Reading an antibody interface, one mutant at a time

The target is the cytoskeleton assembly control protein of Rhodopirellula europaea.

Target sequence: MTEKKVAKSVDVLDSTKTRTWIDNTGNWGTDGRLVEVRENEIQILKTNGRTCTVPMERLSEADRAYVDSIRAQVSELLFAMASVD

Starting antibody Fv, numbered sequentially along its heavy (H:) and light (L:) chains: VH: DVQLQESGPSLVKPSQTLSLTCSVTGDSITSQTWSWIRKFPGNRLEYMGYVAQLGATGYNPSLKSRISITRDTSKNQYYLDLNSVTTEDTATYYCANGQLTYWGQGTLVTVSA VL: DIVLTQSPATLSVTPGNSVSLSCRASQSVRGWLHWYQQKSHESPRLLIKFANELESGIPSRFSGSGSGTDFTLSINSVETEDFGMYFCQQSFDEPPTFGGGTKLEIK

The two are predicted to dock like this:
């Protein structure tokens, strides 16, 4: 059960879809998918195969809400798996 | 109504640190991202880096070990420090907001022995 | 880094005529391409954002087109205040980069 929780949280980040990211200035963008969420920054795998690290505070409101939704999915999944135990 | 003004020395010696101040009026520096850009002789523009509204920074990799952008929110100012300068750092330096819609007037910094 | 190549380097035009300025990217920047004007002793001024969106307060004789790697700034009926430098800038991939500029001058 514990091993299944870890595998499923990895699957959430491995299954993120490519999207257009726009920063909070509205002037900067890129295409990529969310691959890592840290406390104050994220990593995006860009469509050119390179990664970039972006501070959470640089994200547009919509992109921050998206990152928060992914955090919530992982957190809900881990809670639900623990409750089954 | 947002205005930016660069200030600092116009002459810096090689190997020293170039230090500039951007004074912002008409908005709080905690309200958005603020940038430094420079224009070399010959009209080449280079984006140098930014400081975001909560203090996170990002730098052009070409400058990564030499550049530092900091701020003082009580003075509504943000700063550029560029270490170990050479004559190739001679440029007009601009501060700007994150959307690059408001620019300071620019300040020429010459690096010369 | 994404290299932006602007051509021609200098463009001489008689006021009243129309011109087009080219910007080409070394790899696709999709629509994240912006145009600035800079006159002597002034700061850059944003004209066009996202390839074709006219910035507020910019005259409608300015327009932009293109996507991917090839972009054009067009000025219909050039006026005397339009002379100066024009730069493209991409914000698709870090670091943001600028083109080398096109000087628009009176013929």

All structures and outcomes here are computed predictions, and none has been confirmed by experiment.

H:G98 makes a backbone hydrogen bond to the target's W28 (target residues carry no prefix). What does H:G98T do?

Prediction: The mutant ranks far higher and becomes the best design so far. Threonine packs against W28, while H:T33 and H:A52 gain contact with R58. A small side chain probably fills space that glycine leaves empty beside the ring.

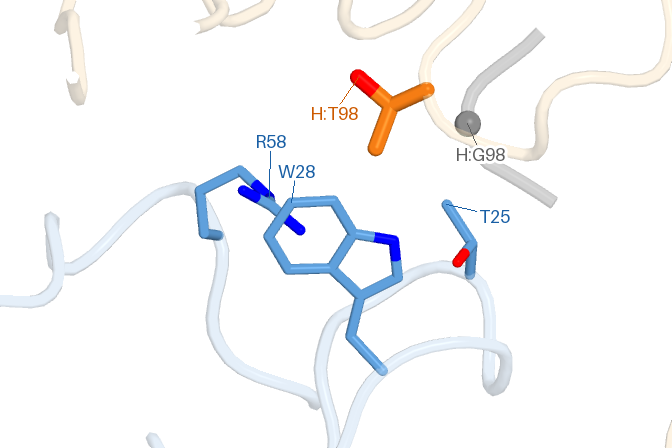
H:G98T near T25, W28 and R58, with the old side chain gray, the new one orange and target residues blue. These views use one predicted model apiece and draw its polar contacts as dashes; the text follows the consensus of the predictions, so the two can differ.

L:S91 rests against W28 and hydrogen-bonds to the backbones of N27 and G29. How does L:S91Y fare?

Prediction: It underperforms in silico and is dropped. Tyrosine keeps the W28 contact but loses both hydrogen bonds, likely because its bulk prevents a close approach.

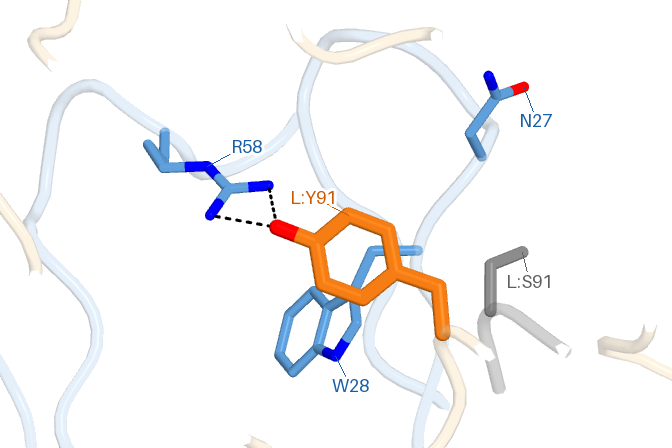
L:S91Y with N27, W28 and R58.

What about L:S91T at that same site, together with H:L54K, where leucine contacts E57 and bonds to it through the backbone?

Prediction: The pair is predicted to be helpful and is carried forward. Both positions keep their contacts, while H:Y50 reaches W28, L:F92 bonds to T30 and L:D93 forms a salt bridge with R50. Threonine retains a hydroxyl and lysine may suit the acidic E57, but their contributions cannot be separated.

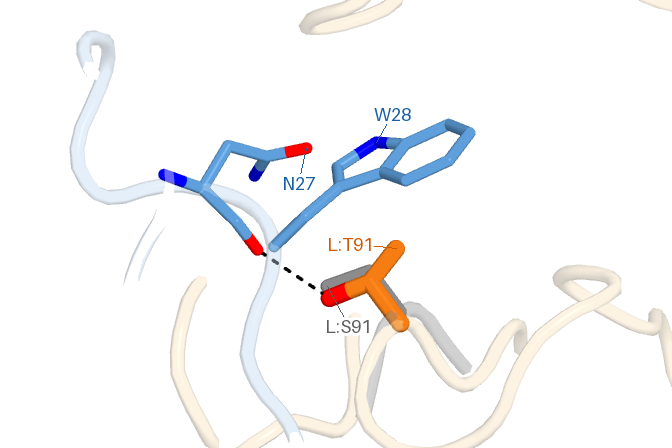
L:S91T beside N27 and W28.

H:T98 leans on W28, while L:F92 covers G29, T30 and D31 and makes a backbone bond to T30. What follows from H:T98H with L:F92P?

Prediction: The mutant ranks far lower, and no reliable complex emerges. Histidine may crowd W28, and proline has no backbone NH to donate; either could be responsible.

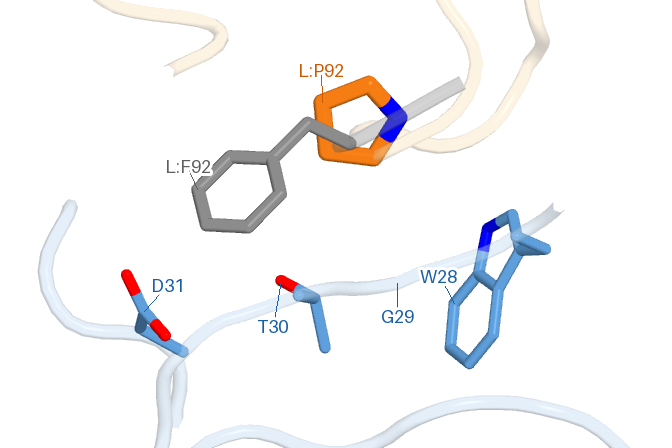
L:F92P with W28, G29, T30 and D31.

H:Q53 hydrogen-bonds to N24 and, through its backbone, to E57. Suppose H:Q53R is combined with H:T98G, at the threonine touching W28?

Prediction: This is predicted to be very harmful, leaving the binding geometry uncertain. Reverting to glycine presumably gives up the earlier gain, and arginine's part is not isolated.

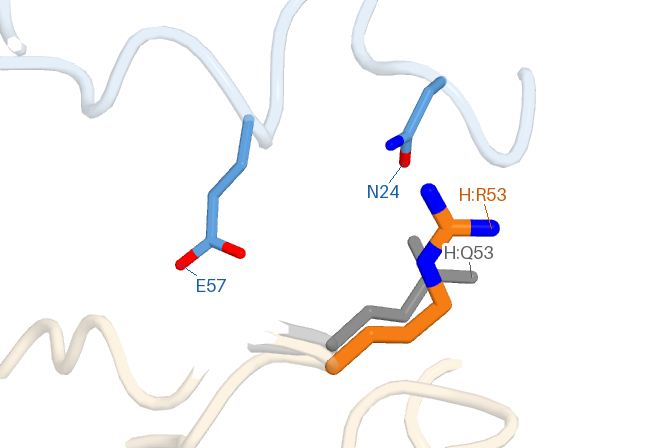
H:Q53R near N24 and E57.

H:T33 lies against R58. What happens when H:T33D puts a negative charge there?

Prediction: It is inferior by the score. Aspartate forms a salt bridge with R58 and bonds to N24, but sits close to the like-charged E57. That repulsion, with the loss of the H:Y50–W28, H:Q53–N24 and H:Q99–N27 contacts, may outweigh the gains.

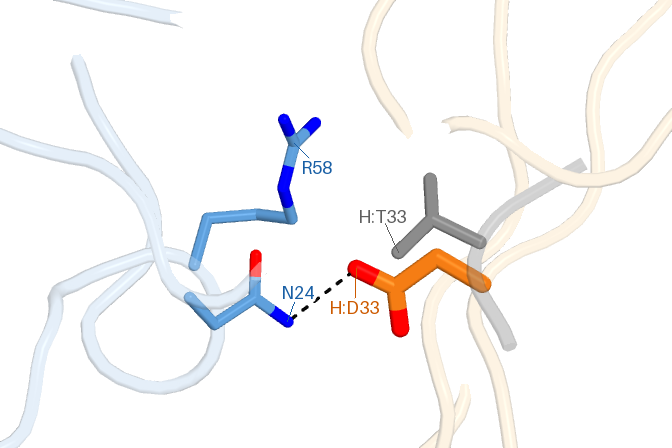
H:T33D with N24 and R58.

H:Y50 contacts W28 and R58, the H:G55 backbone bonds to E57, H:T57 grazes P55, and L:R30 bonds to T20 and pairs with D31. How do H:Y50V, H:G55L, H:T57A and L:R30H fare together?

Prediction: They underperform badly in silico, with no trustworthy placement on the target. Losing an aromatic ring and a salt-bridging arginine could both matter, but no single replacement can be blamed.

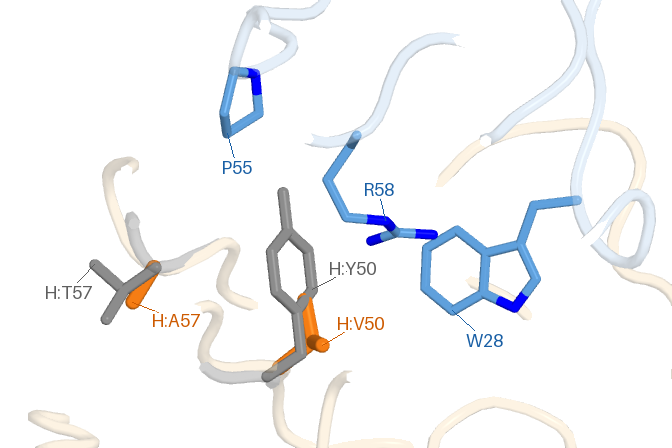
H:Y50V and H:T57A overlaid on the earlier design's pose, with W28, P55 and R58.

L:D93 forms salt bridges with K46 and R50 and bonds to N48. What if L:D93E accompanies H:Y50K, H:G55S and H:T98S, at the positions meeting W28, R58 and E57?

Prediction: The mutant is predicted to bind much worse, and its pose is unresolved. Lysine beside R58 and less surface against W28 are plausible causes, though neither is tested alone.

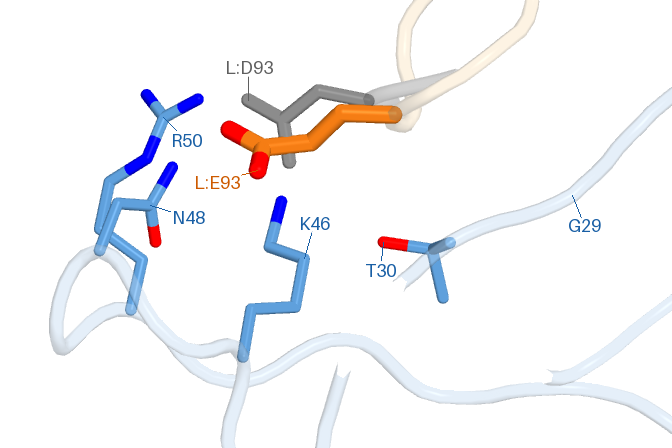
L:D93E overlaid on the earlier design's pose, with G29, T30, K46, N48 and R50.

H:A52 touches E57 and R58. What does the larger side chain of H:A52L bring?

Prediction: It ranks lower. Leucine touches the same residues, and H:Y50 and L:E94 gain polar contacts with R58, but the H:T33–R58, H:Q53–N24 and H:Q99–T25 contacts disappear. The bulk seems to rearrange its neighbors, at a net cost in this setting.

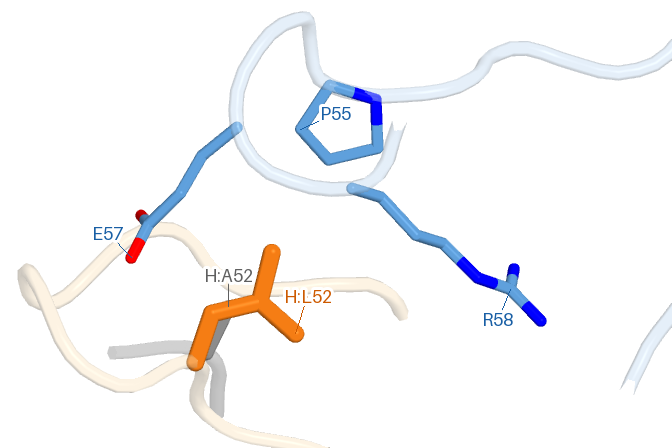
H:A52L with P55, E57 and R58.

Back at the glutamine that bonds to N24 and E57, what does H:Q53K do alone?

Prediction: It is far inferior by the score. Lysine makes neither bond and only brushes E57, while H:T33 and H:A52 lose R58. A positive charge near that arginine may unsettle the loop.

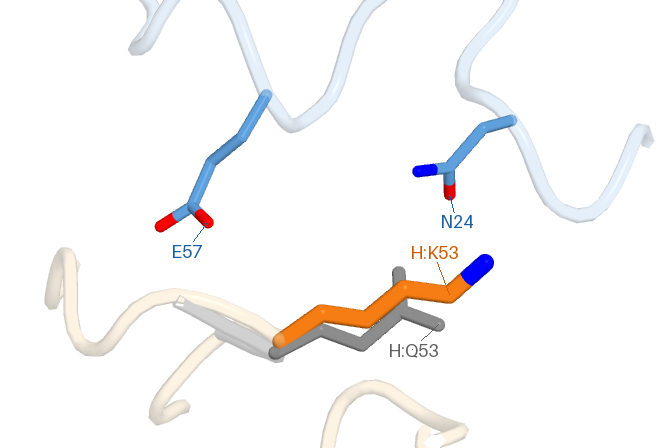
H:Q53K near N24 and E57.

And H:Q53T, which meets the same partners with a short, neutral side chain?

Prediction: The replacement is predicted to be harmful, though less severely. Threonine keeps the backbone bond to E57 and adds a side-chain bond, but appears too short to reach N24. H:T33 again loses R58.

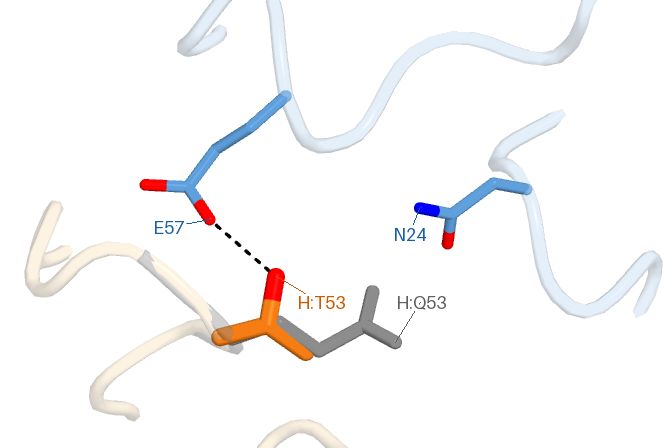
H:Q53T near N24 and E57.

L:F92 lies across G29, T30 and the acidic D31. How does L:F92R compare?

Prediction: It is predicted to bind worse. Arginine pairs with D31 and holds a backbone bond to T30, but the ring's packing is gone, as are the L:D93–R50 and H:Y50–W28 contacts. Broad coverage seems to count for more here than an extra charge pair.

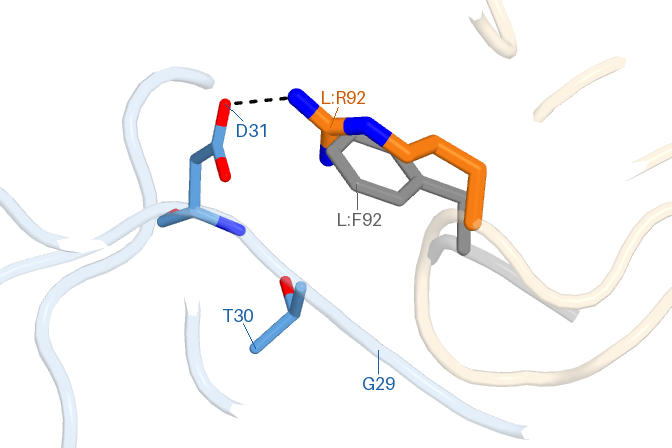
L:F92R with G29, T30 and D31.

What happens when H:A52L, beside E57 and R58, is combined with H:Q53K, at the glutamine bonded to N24 and E57?

Prediction: The pair ranks far lower. Leucine extends to P55 and lysine keeps the backbone bond to E57, but the N24 bond is lost and H:Q99 leaves T25 and N27. Leucine evidently does not offset the cost of lysine.

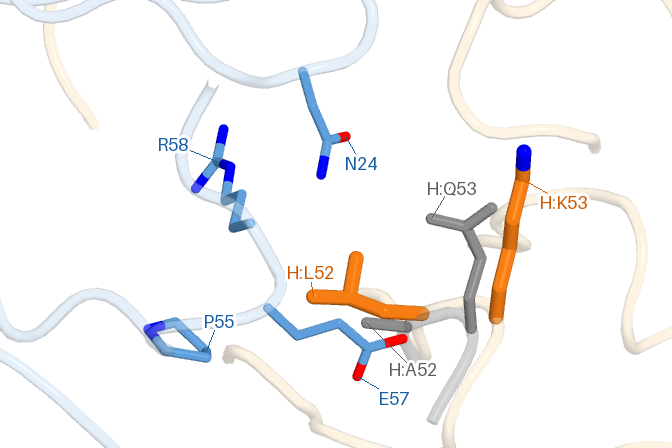
H:A52L and H:Q53K with N24, P55, E57 and R58.

The backbones of H:K54, H:G55 and H:A56 all bond to E57; H:K54 also packs against it, H:A56 against it and P55, and H:Q99 against T25 and N27. What comes of H:K54A, H:G55Y, H:A56S and H:Q99E?

Prediction: The mutant underperforms in silico. Serine adds a bond to E57, but alanine loses the packing, tyrosine loses the backbone bond and glutamate touches only T25. The loop's hold on E57 may be looser, though the blame cannot be assigned.

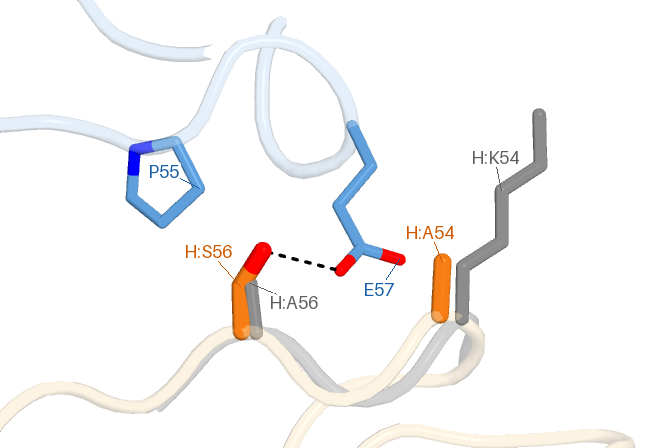
H:A56S and H:K54A with P55 and E57.

H:T33 touches R58, H:A52 touches E57 and R58, L:W32 covers I22, W28 and G29, and L:D93 engages K46, N48 and R50. What about H:T33D, H:A52L, L:W32F and L:D93G together?

Prediction: The mutant outperforms the best design so far in silico and replaces it. Aspartate only skims T25, leucine adds P55, and phenylalanine covers I22, N27 and W28. Glycine trades the salt bridges for a backbone bond with G29, and H:Y50 bonds to R58. Both heavy-chain replacements rank lower alone, so context appears to matter, but the contacts do not reveal which change drives the gain.

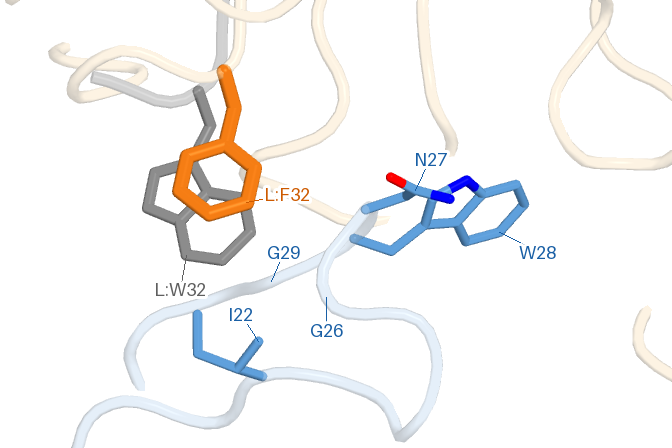
L:W32F with I22, G26, N27, W28 and G29.

This mutant is the best overall, ranking far above the start with a confidently modelled interface. It carries H:T33D, H:A52L, H:L54K, H:G98T, L:W32F, L:S91T and L:D93G.

Final sequences: VH: DVQLQESGPSLVKPSQTLSLTCSVTGDSITSQDWSWIRKFPGNRLEYMGYVLQKGATGYNPSLKSRISITRDTSKNQYYLDLNSVTTEDTATYYCANTQLTYWGQGTLVTVSA VL: DIVLTQSPATLSVTPGNSVSLSCRASQSVRGFLHWYQQKSHESPRLLIKFANELESGIPSRFSGSGSGTDFTLSINSVETEDFGMYFCQQTFGEPPTFGGGTKLEIK

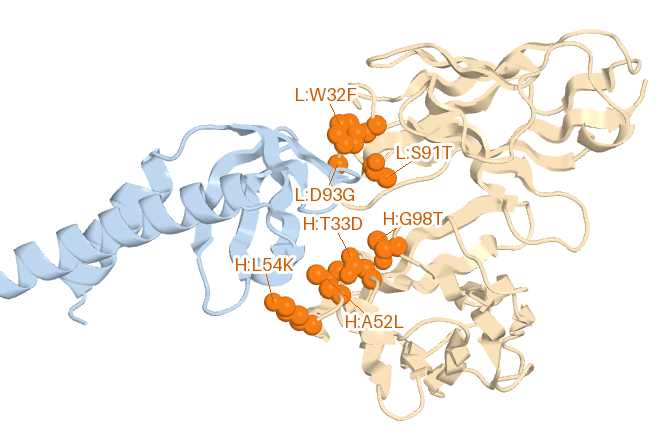
The final complex, with the target pale blue, the binder pale orange and side chains that differ from the start as orange spheres.

What does this target want from a binder? The predictions favor enclosing W28, with threonine at H:98, a small hydroxyl-bearing residue at L:91, and rings at H:Y47, H:Y50, L:F32 and L:P96. They also favor aromatic coverage of G29 to D31 by L:F92, and backbone bonds to E57 from the loop spanning H:Q53 to H:A56, with glutamine the preferred residue tried at H:53. The best design keeps salt bridges from L:R30 to D31 and from L:E94 to R58, although neither is tested alone.

The predictions disfavor glycine at H:98, tyrosine at L:91, lysine at H:53 and arginine at L:92, and both mutants that remove H:Y50, among other changes, fare badly. A new salt bridge need not repay lost packing, and H:T33D and H:A52L are favored only within the full combination that includes L:W32F and L:D93G.